Mutating a minibinder against a hemerythrin-like protein

The target is a hemerythrin-like domain-containing protein from Caulobacteraceae.

Target sequence: MDVRILKTQHGRIIRLASALGGTAAIMKTSDDAIRAREVMRALNTALTEHLAIEDGELYPVLMRSQDHSVRDLAQHYVEDMGALSGVWAHYFEEWSQARILTDRERFAAVTKGLIGALAHRVAREEDTLYPTMEAADALAVVPKRDGRPTS

Starting binder sequence: MLSAYAEAVLELFGRLQDVKSEEELAAVTRLADRLRRRRPESRMDRLLGSMFFSALDRVRARFRRRSR

Here is the predicted structure of the unmutated complex.
Amino acid sequence: MDVRILKTQHGRIIRLASALGGTAAIMKTSDDAIRAREVMRALNTALTEHLAIEDGELYPVLMRSQDHSVRDLAQHYVEDMGALSGVWAHYFEEWSQARILTDRERFAAVTKGLIGALAHRVAREEDTLYPTMEAADALAVVPKRDGRPTS
Amino acid sequence: MLSAYAEAVLELFGRLQDVKSEEELAAVTRLADRLRRRRPESRMDRLLGSMFFSALDRVRARFRRRSR
Repeated sequence: MDVRILKTQHGRIIRLASALGGTAAIMKTSDDAIRAREVMRALNTALTEHLAIEDGELYPVLMRSQDHSVRDLAQHYVEDMGALSGVWAHYFEEWSQARILTDRERFAAVTKGLIGALAHRVAREEDTLYPTMEAADALAVVPKRDGRPTS
Repeated sequence: MLSAYAEAVLELFGRLQDVKSEEELAAVTRLADRLRRRRPESRMDRLLGSMFFSALDRVRARFRRRSR
């Protein structure tokens, strides 16, 4: 699997998370709360699409590895993402437009923390998980000349 | 809806993002040590805590490389 689509999705996820963080930090008007919810919906869609690709294509490959350490790595990343997804779901459900307006300081604080956790997760995927997947793909690709027919 | 433990983890993630110096890192580390002494209320809480401690370790490693 080519991880470039996943990295492109990360770019969009980080831009959306940054926009959400900026809106939350300077929250003043009802229009700011409307914008925050719009960004939250777009980020929810982007995260859902991203995780569907990882769950459907990336993790099955890693989970079939004959290397025990690769399988353990994949399991750890799946479990961590499950926890982060649960936190995101609670956050998305809790912070309606009306709630954001009435509790702006708490919204900003929770948003900052969640964005930090998402950013850390993205970094771990790019620094560790995706290189592990790329190594698995390199082993699956047979160079066209390495099997020279001498027989 | 989030547990008090999960909220503490998110607060620590927020503070960790702002760390620019060893002094700030030490302050976050002291707060993190208090979190270690709390018992997670669920598996989700334990995993979130573990994610934060992993993030803290990565930031510490970055400062060790810079602080020869």

All structures and outcomes here were computed rather than measured, with each effect resting on how a structure prediction model rated the interface.

The first trial put valine in place of Leu2, in the binder's opening loop, and tryptophan in place of Met44, in its third helix. The variant ranked far lower than the starting design. Val2 still reached the target's His90 but no longer its Val87. Trp44 lay against the target's Gly82 as well as Ala83, while the binder's Leu48 came away from Ala83 and Val87. The bulky ring may have propped the helix off that patch.

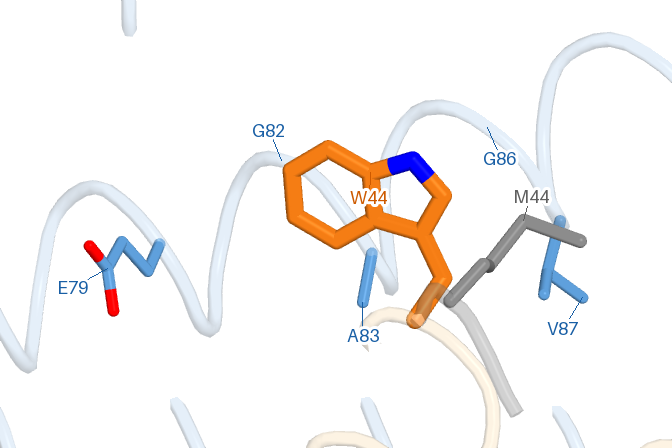
Tryptophan in place of Met44 near the target's Gly82, Ala83 and Val87, with the old side chain gray, the new one orange and target residues blue. In every panel, a dashed line is a polar contact in that particular model; the description keeps to bonds found in a majority of the models.

Trial 2 returned to the starting design, with histidine in place of Phe13 in the first helix and phenylalanine in place of Ala55 in the third. Predicted affinity decreased sharply, and the model could not place the binder reliably. Phe13 had covered the target's Gly113, Gly116, Ala117 and His120. Glycines leave a helix face flat and exposed, which suits a broad nonpolar ring, so histidine may have been too polar. Phe55 could also have crowded His120, where Ala55 had rested.

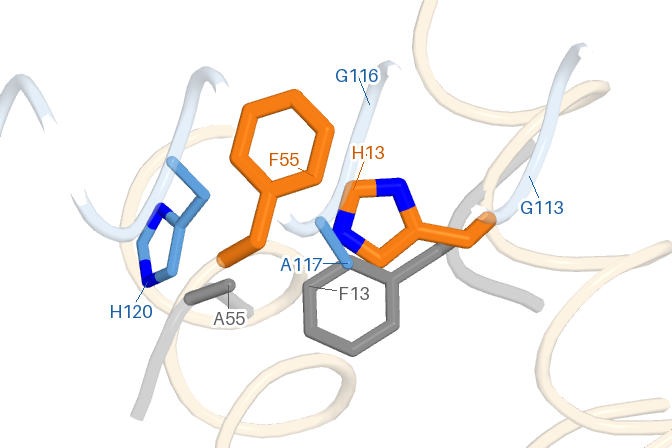
Histidine in place of Phe13 and phenylalanine in place of Ala55, with the target's Gly113, Gly116, Ala117 and His120.

Trial 3 introduced glutamate in place of Arg34 in the second helix and arginine in place of Ser50 in the third. It ranked higher and became the best design so far, carrying both mutations forward. Ser50 had made no lasting contact, whereas Arg50 lay along the target's His76, hydrogen-bonded to it and formed salt bridges with Glu79 and Asp80. A long cationic side chain suits that acidic patch and is the likelier cause, though not an isolated one. Neither residue at position 34 engaged the target consistently.

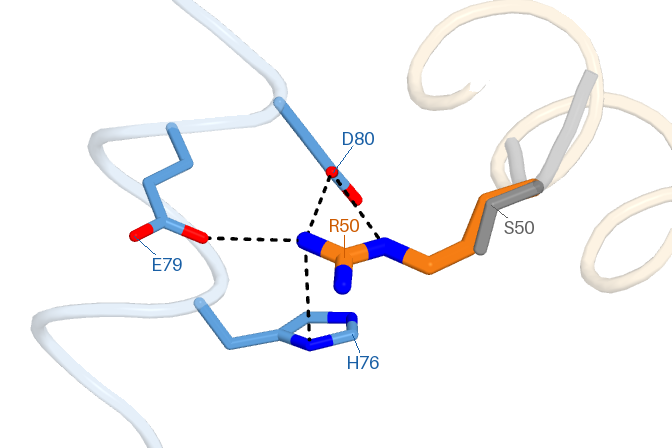
Arginine in place of Ser50, with the target's His76, Glu79 and Asp80.

In trial 4, the first helix received aspartate in place of Phe13 and serine in place of Gln17. The predicted effect was strongly negative, with no dependable binding pose. Both original residues had rested on the target's Gly116. Shortening them presumably uncovered the glycine-rich face, where a carboxylate would have to shed water with little in return.

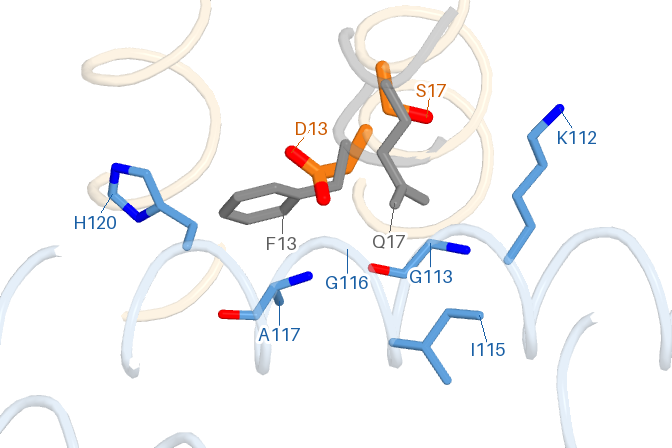
Aspartate in place of Phe13 and serine in place of Gln17, with the target's Gly113, Gly116 and Ala117.

Glutamine in place of both Leu10 and Phe13, in trial 5, was computed to be highly unfavorable. These residues, a helical turn apart, had shared the target's Gly113. The variant's pose was uncertain, but polar amides would plausibly make a poor cover for a surface that offers them few hydrogen-bonding partners.

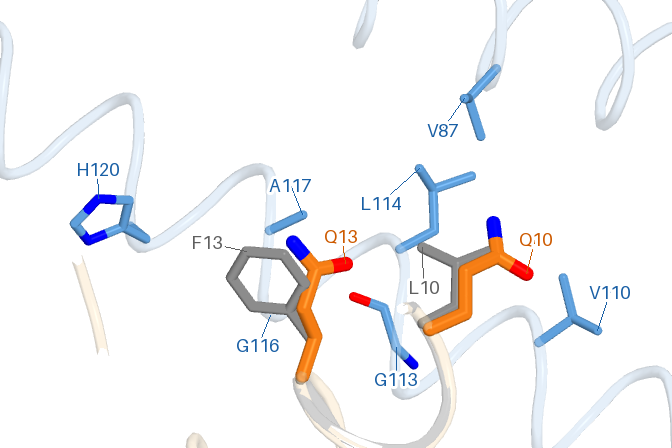
Glutamine in place of Leu10 and Phe13, laid onto the earlier design's pose near the target's Gly113, Gly116 and Ala117.

Trial 6 combined glutamate in place of Met44 with serine in place of Arg50, and was expected to be a much weaker binder than the best design so far. Reverting to serine removed the links to the target's His76, Glu79 and Asp80. Glu44 stayed on Ala83 but left Gly86, and it brought negative charge toward an already acidic helix. Either mutation could have contributed.

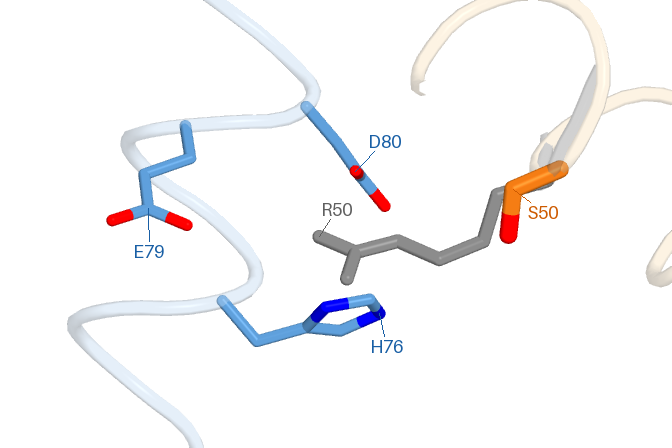
Serine in place of Arg50, with the target's His76, Glu79 and Asp80.

With isoleucine in place of Phe13 and glutamine in place of Met51, trial 7 ranked lower. Ile13 retained the target's Gly113, Gly116 and Ala117, though a branched side chain may cover them less fully than a ring. On the third helix, Met51 had lain against the target's Asp80 and Leu84. Gln51 hydrogen-bonded to the Asp80 backbone but gave up Leu84, perhaps a poor exchange for nonpolar contact.

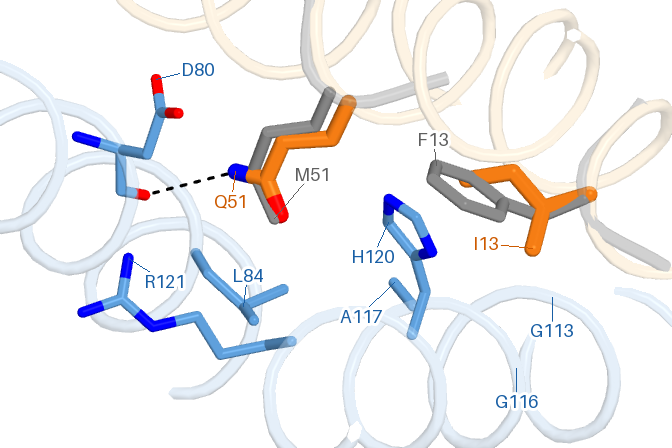
Glutamine in place of Met51 and isoleucine in place of Phe13, with the target's Asp80, Leu84, Gly113, Gly116 and Ala117.

Trial 8 placed arginine in place of Leu47 and phenylalanine in place of Leu48, both in the third helix. Predicted affinity was essentially unchanged, and neither was kept. Arg47 left the target's Ala83 and formed salt bridges with Glu79 and Asp80, but the binder's Arg50 lost its bridge to Glu79, suggesting that the arginines competed. Phe48 held on to the target's Val87 and exchanged Ala83 for Ala117.

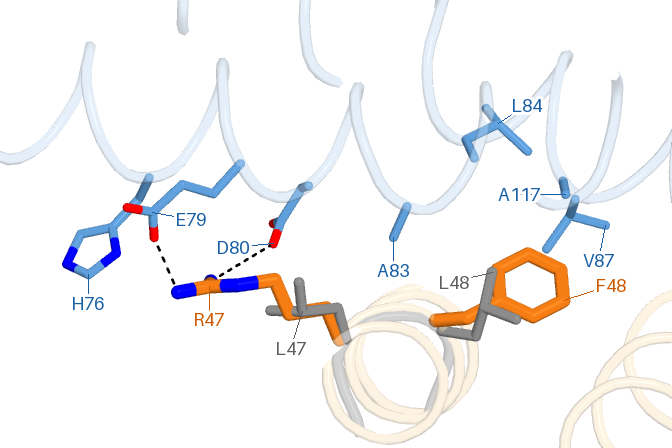
Arginine in place of Leu47 and phenylalanine in place of Leu48, with the target's Glu79, Asp80, Val87 and Ala117.

For trial 9, glutamine in place of Glu7 and arginine in place of Met44, the predicted effect was about neutral, and the best design so far stood. The first helix lost the salt bridge from Glu7 to the target's Arg106, while Arg44 kept Ala83 but not Gly86. That bridge seemed dispensable here, and arginine's flexible stem may have substituted adequately for methionine.

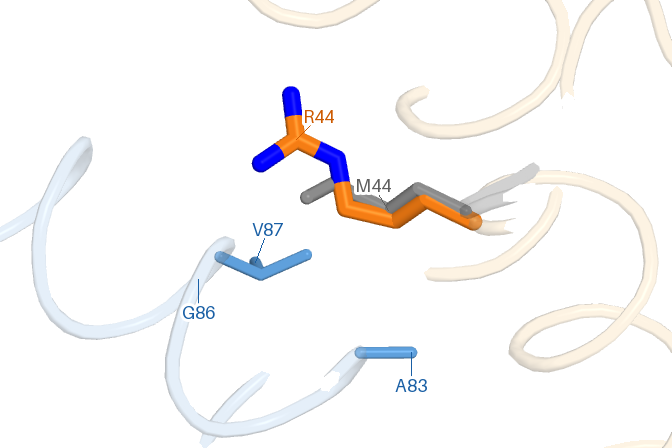
Arginine in place of Met44, with the target's Ala83, Gly86 and Val87.

Trial 10 used alanine in place of Gln17 and valine in place of Leu48. It ranked about level with the best design so far and was set aside. Ala17 fell short of the target's Gly116, but Val48 preserved the contacts with Ala83 and Val87, and the binder's Met44 now reached Val87 too. The nonpolar patch apparently stayed covered, with Gln17 contributing little.

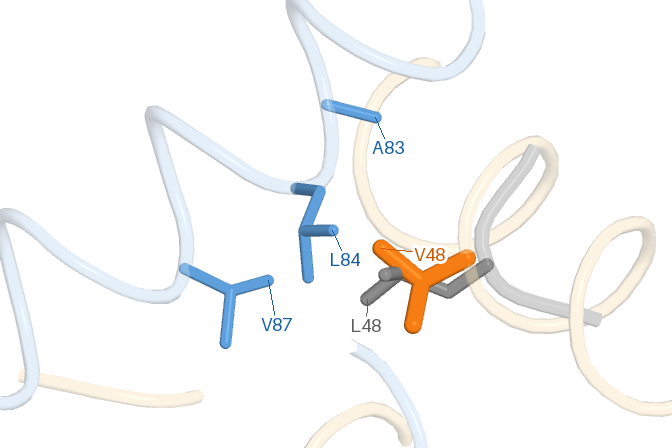
Valine in place of Leu48, with the target's Ala83, Leu84 and Val87.

Leucine in place of Phe13 and methionine in place of Leu48 made up trial 11, and predicted affinity decreased steeply. Leu13 touched the target's Gly113 and Ala117 but missed Gly116. Met48 kept only Val87, while the binder's Met44 lost Ala83 and its Met51 lost Asp80. Although both replacements were nonpolar, their shapes seemed to fit less well.

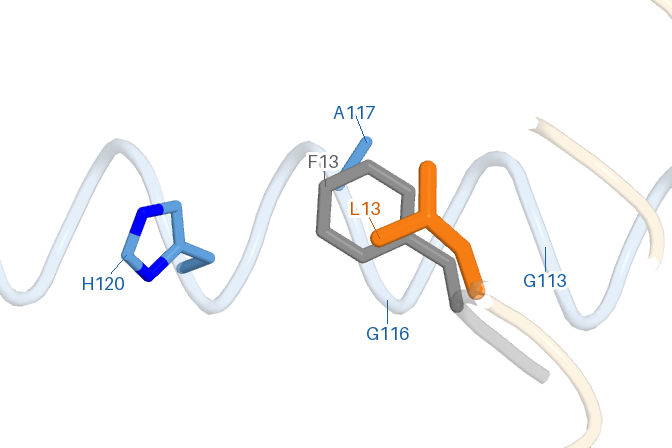
Leucine in place of Phe13, with the target's Gly113, Gly116, Ala117 and His120.

Trial 12, with valine in place of Phe13 and lysine in place of Arg58, ranked far lower. The small Val13 no longer reached the target's Ala117. Farther along the third helix, Arg58 had leaned on the target's His120 and Arg124 and formed a salt bridge with Asp127. Lys58 maintained none of this despite keeping the charge, so arginine's reach and flat guanidinium group may have mattered.

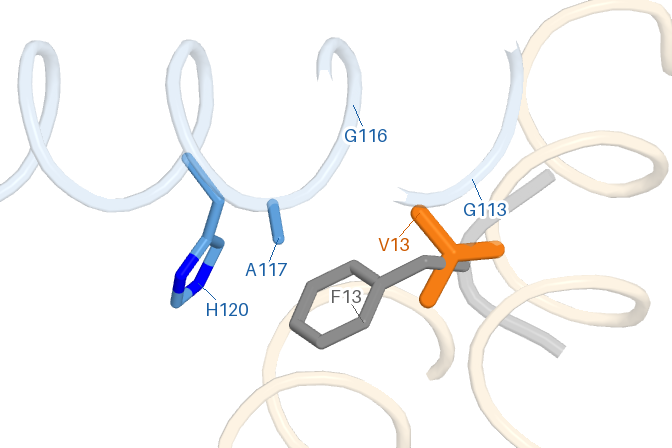
Valine in place of Phe13, with the target's Gly113, Gly116, Ala117 and His120.

In trial 13, lysine in place of Glu7 and histidine in place of Arg50 gave what was expected to be a far weaker binder. Lys7 set a positive charge beside the target's Arg106, turning attraction into likely repulsion. His50, shorter than arginine and mostly uncharged, had no stable hold on the target's His76, Glu79 or Asp80.

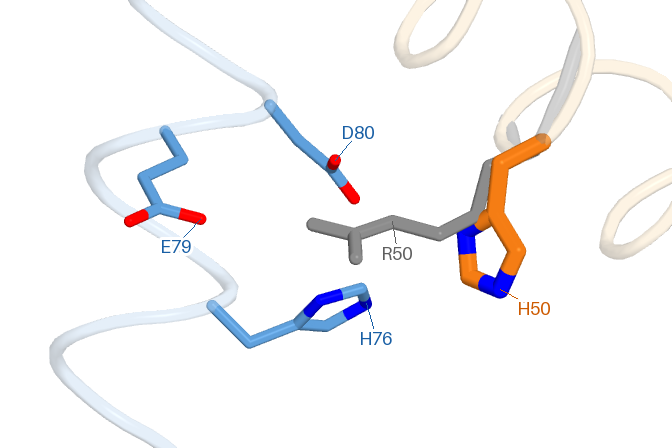
Histidine in place of Arg50, with the target's His76, Glu79 and Asp80.

Trial 14 paired leucine in place of Asp18, on the first helix, with arginine in place of Met51. The pair was computed to be very unfavorable, and no trustworthy complex emerged. Leucine could not reproduce Asp18's salt bridge to the target's Lys112. Arginine might seem a match for the target's Asp80, but position 51 also faced Leu84, where a charge may have been costly to bury.

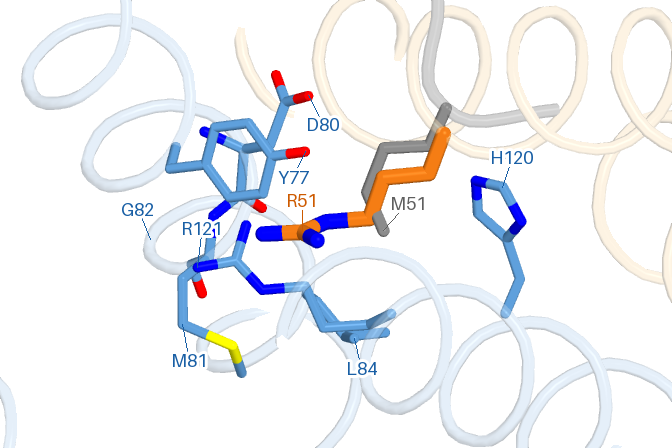
Arginine in place of Met51, laid onto the earlier design's pose near the target's Asp80, Leu84 and Arg121.

Tyrosine in place of Leu10 and phenylalanine in place of Leu47, in trial 15, had a large negative predicted effect. Leu10 had sat against the target's Gly113, and Leu47 against its Glu79 and Ala83. The rings may have been too bulky for such close approaches, but without a reliable pose no particular clash could be identified.

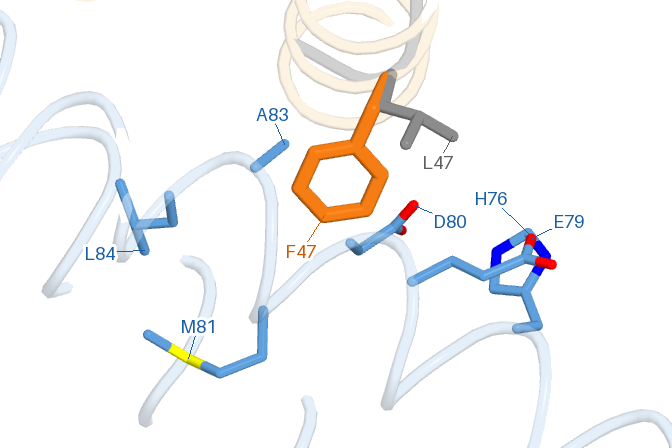
Phenylalanine in place of Leu47, laid onto the earlier design's pose near the target's Glu79, Asp80 and Ala83.

Trial 16 had leucine in place of Phe13 and asparagine in place of Arg43, and it ranked much lower. Leu13 again missed the target's Gly116, while Asn43, short and neutral, gave up the third helix's salt bridge from that position to Glu79. The shared mutation with trial 11 pointed toward Leu13, although the lost charge pair may have added to the cost.

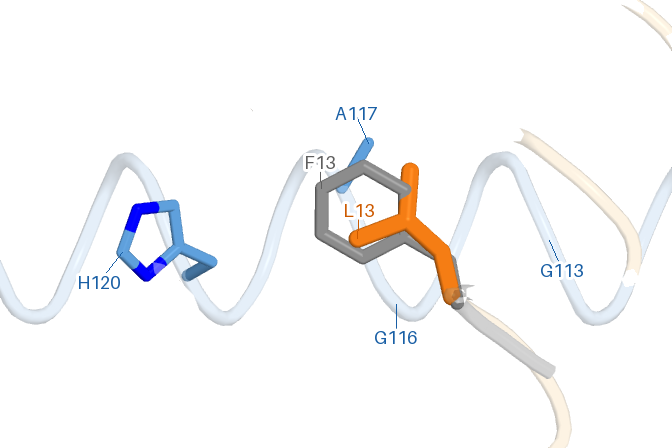
Leucine in place of Phe13, shown against the target's Gly113, Gly116, Ala117 and His120.

With serine in place of Arg50 and tyrosine in place of Ala55, predicted affinity decreased in trial 17. Tyr55 remained on the target's His120, so a ring could be accommodated there, although the binder's Phe13 slipped off Gly116. Ser50 again left His76 and the acidic pair without its support. Every replacement of Arg50 had now accompanied a lower ranking, consistent with a real contribution from that side chain.

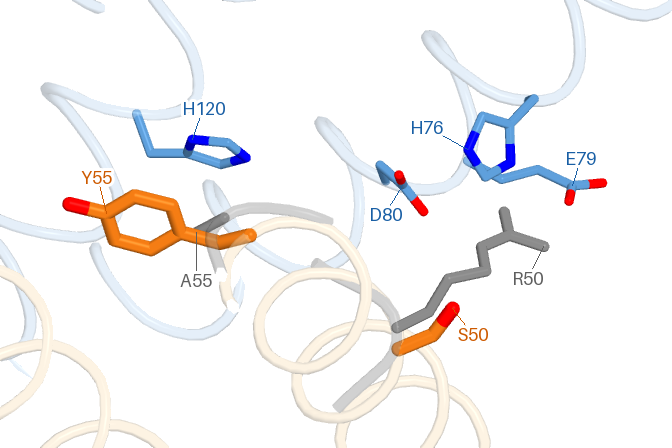
Serine in place of Arg50 and tyrosine in place of Ala55, with the target's His76, Glu79, Asp80 and His120.

Trial 18 brought serine in place of Met1, in the opening loop, and phenylalanine in place of Leu48. It was expected to be a stronger binder and became the best design so far. Ser1 only grazed the target's His90 and Glu94, losing Met1's backbone hydrogen bond to His90. Phe48 gave up Ala83 but spanned Val87 and Ala117, linking two target helices, and the binder's Leu10 gained Leu114. That nonpolar bridge may have helped, but Phe48 had brought no net gain alongside Arg47 in trial 8, so the credit could not be assigned to either mutation alone.

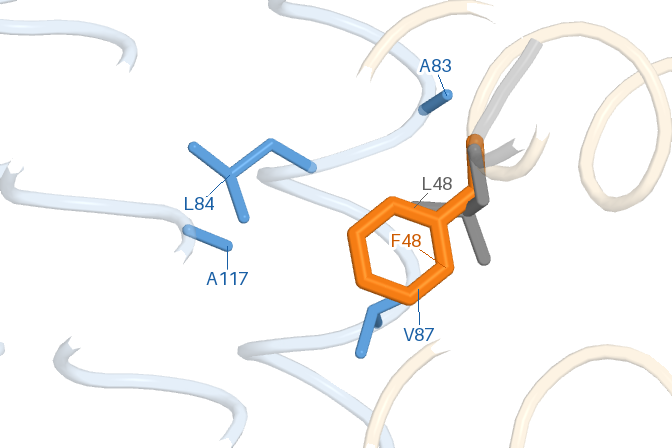
Phenylalanine in place of Leu48, with the target's Ala83, Leu84, Val87 and Ala117.

Building on that design, trial 19 put arginine in place of Gln17 and tyrosine in place of Phe48. This was computed to be strongly unfavorable, and the binder's position became uncertain. Tyrosine's hydroxyl may have found neither room nor a partner between the target's Val87 and Ala117. Arg17 would also have added bulk and charge where glutamine had met Gly116, not far from the target's Lys112.

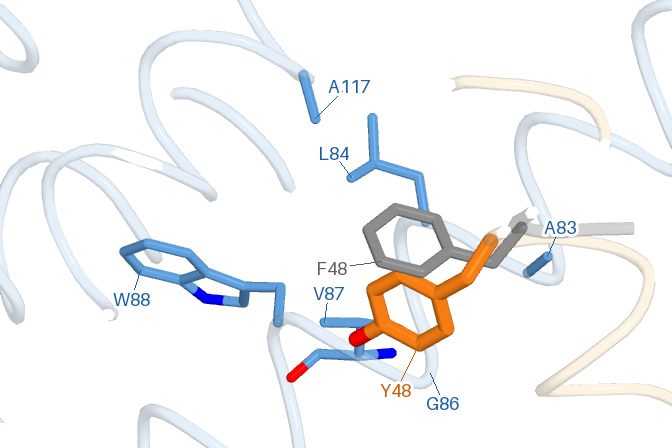
Tyrosine in place of Phe48, laid onto the earlier design's pose near the target's Leu84, Val87 and Ala117.

The best design overall came from trial 18. It carried Ser1, Glu34, Phe48 and Arg50, ranked higher than the start and had a confidently predicted interface.

Final binder sequence: SLSAYAEAVLELFGRLQDVKSEEELAAVTRLADELRRRRPESRMDRLFGRMFFSALDRVRARFRRRSR

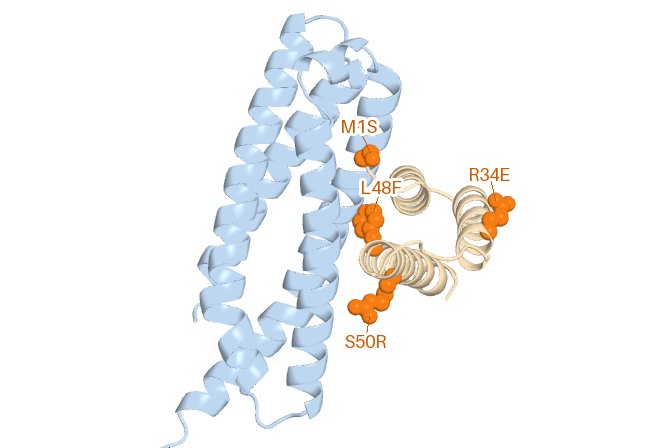
The whole final complex, with the target pale blue, the binder pale orange and the side chains that differ from the start as orange spheres.

Against this target, the predictions favored a closely fitted nonpolar center flanked by complementary charges, bearing in mind that mutations were always tested in pairs. The center called for phenylalanine at binder position 13, over the target's Gly113, Gly116 and Ala117, with leucine at 10 beside it and methionine at 51 against Leu84. Position 48 suited a nonpolar side chain on Val87, with phenylalanine also reaching Ala117. Around these, the preferred designs had arginines at 43 and 50 facing the target's Glu79 and Asp80 patch, arginine at 58 facing Asp127, and aspartate at 18 facing Lys112.

The predictions tolerated glutamine at 7, alanine at 17 and arginine at 44 or 47, the last without evident benefit. They disfavored variants that replaced Phe13 or Arg50, put polar groups at 10, 48 or 51, added aromatic bulk at 10, 44, 47 or 55, or brought a positive charge up against the target's Arg106.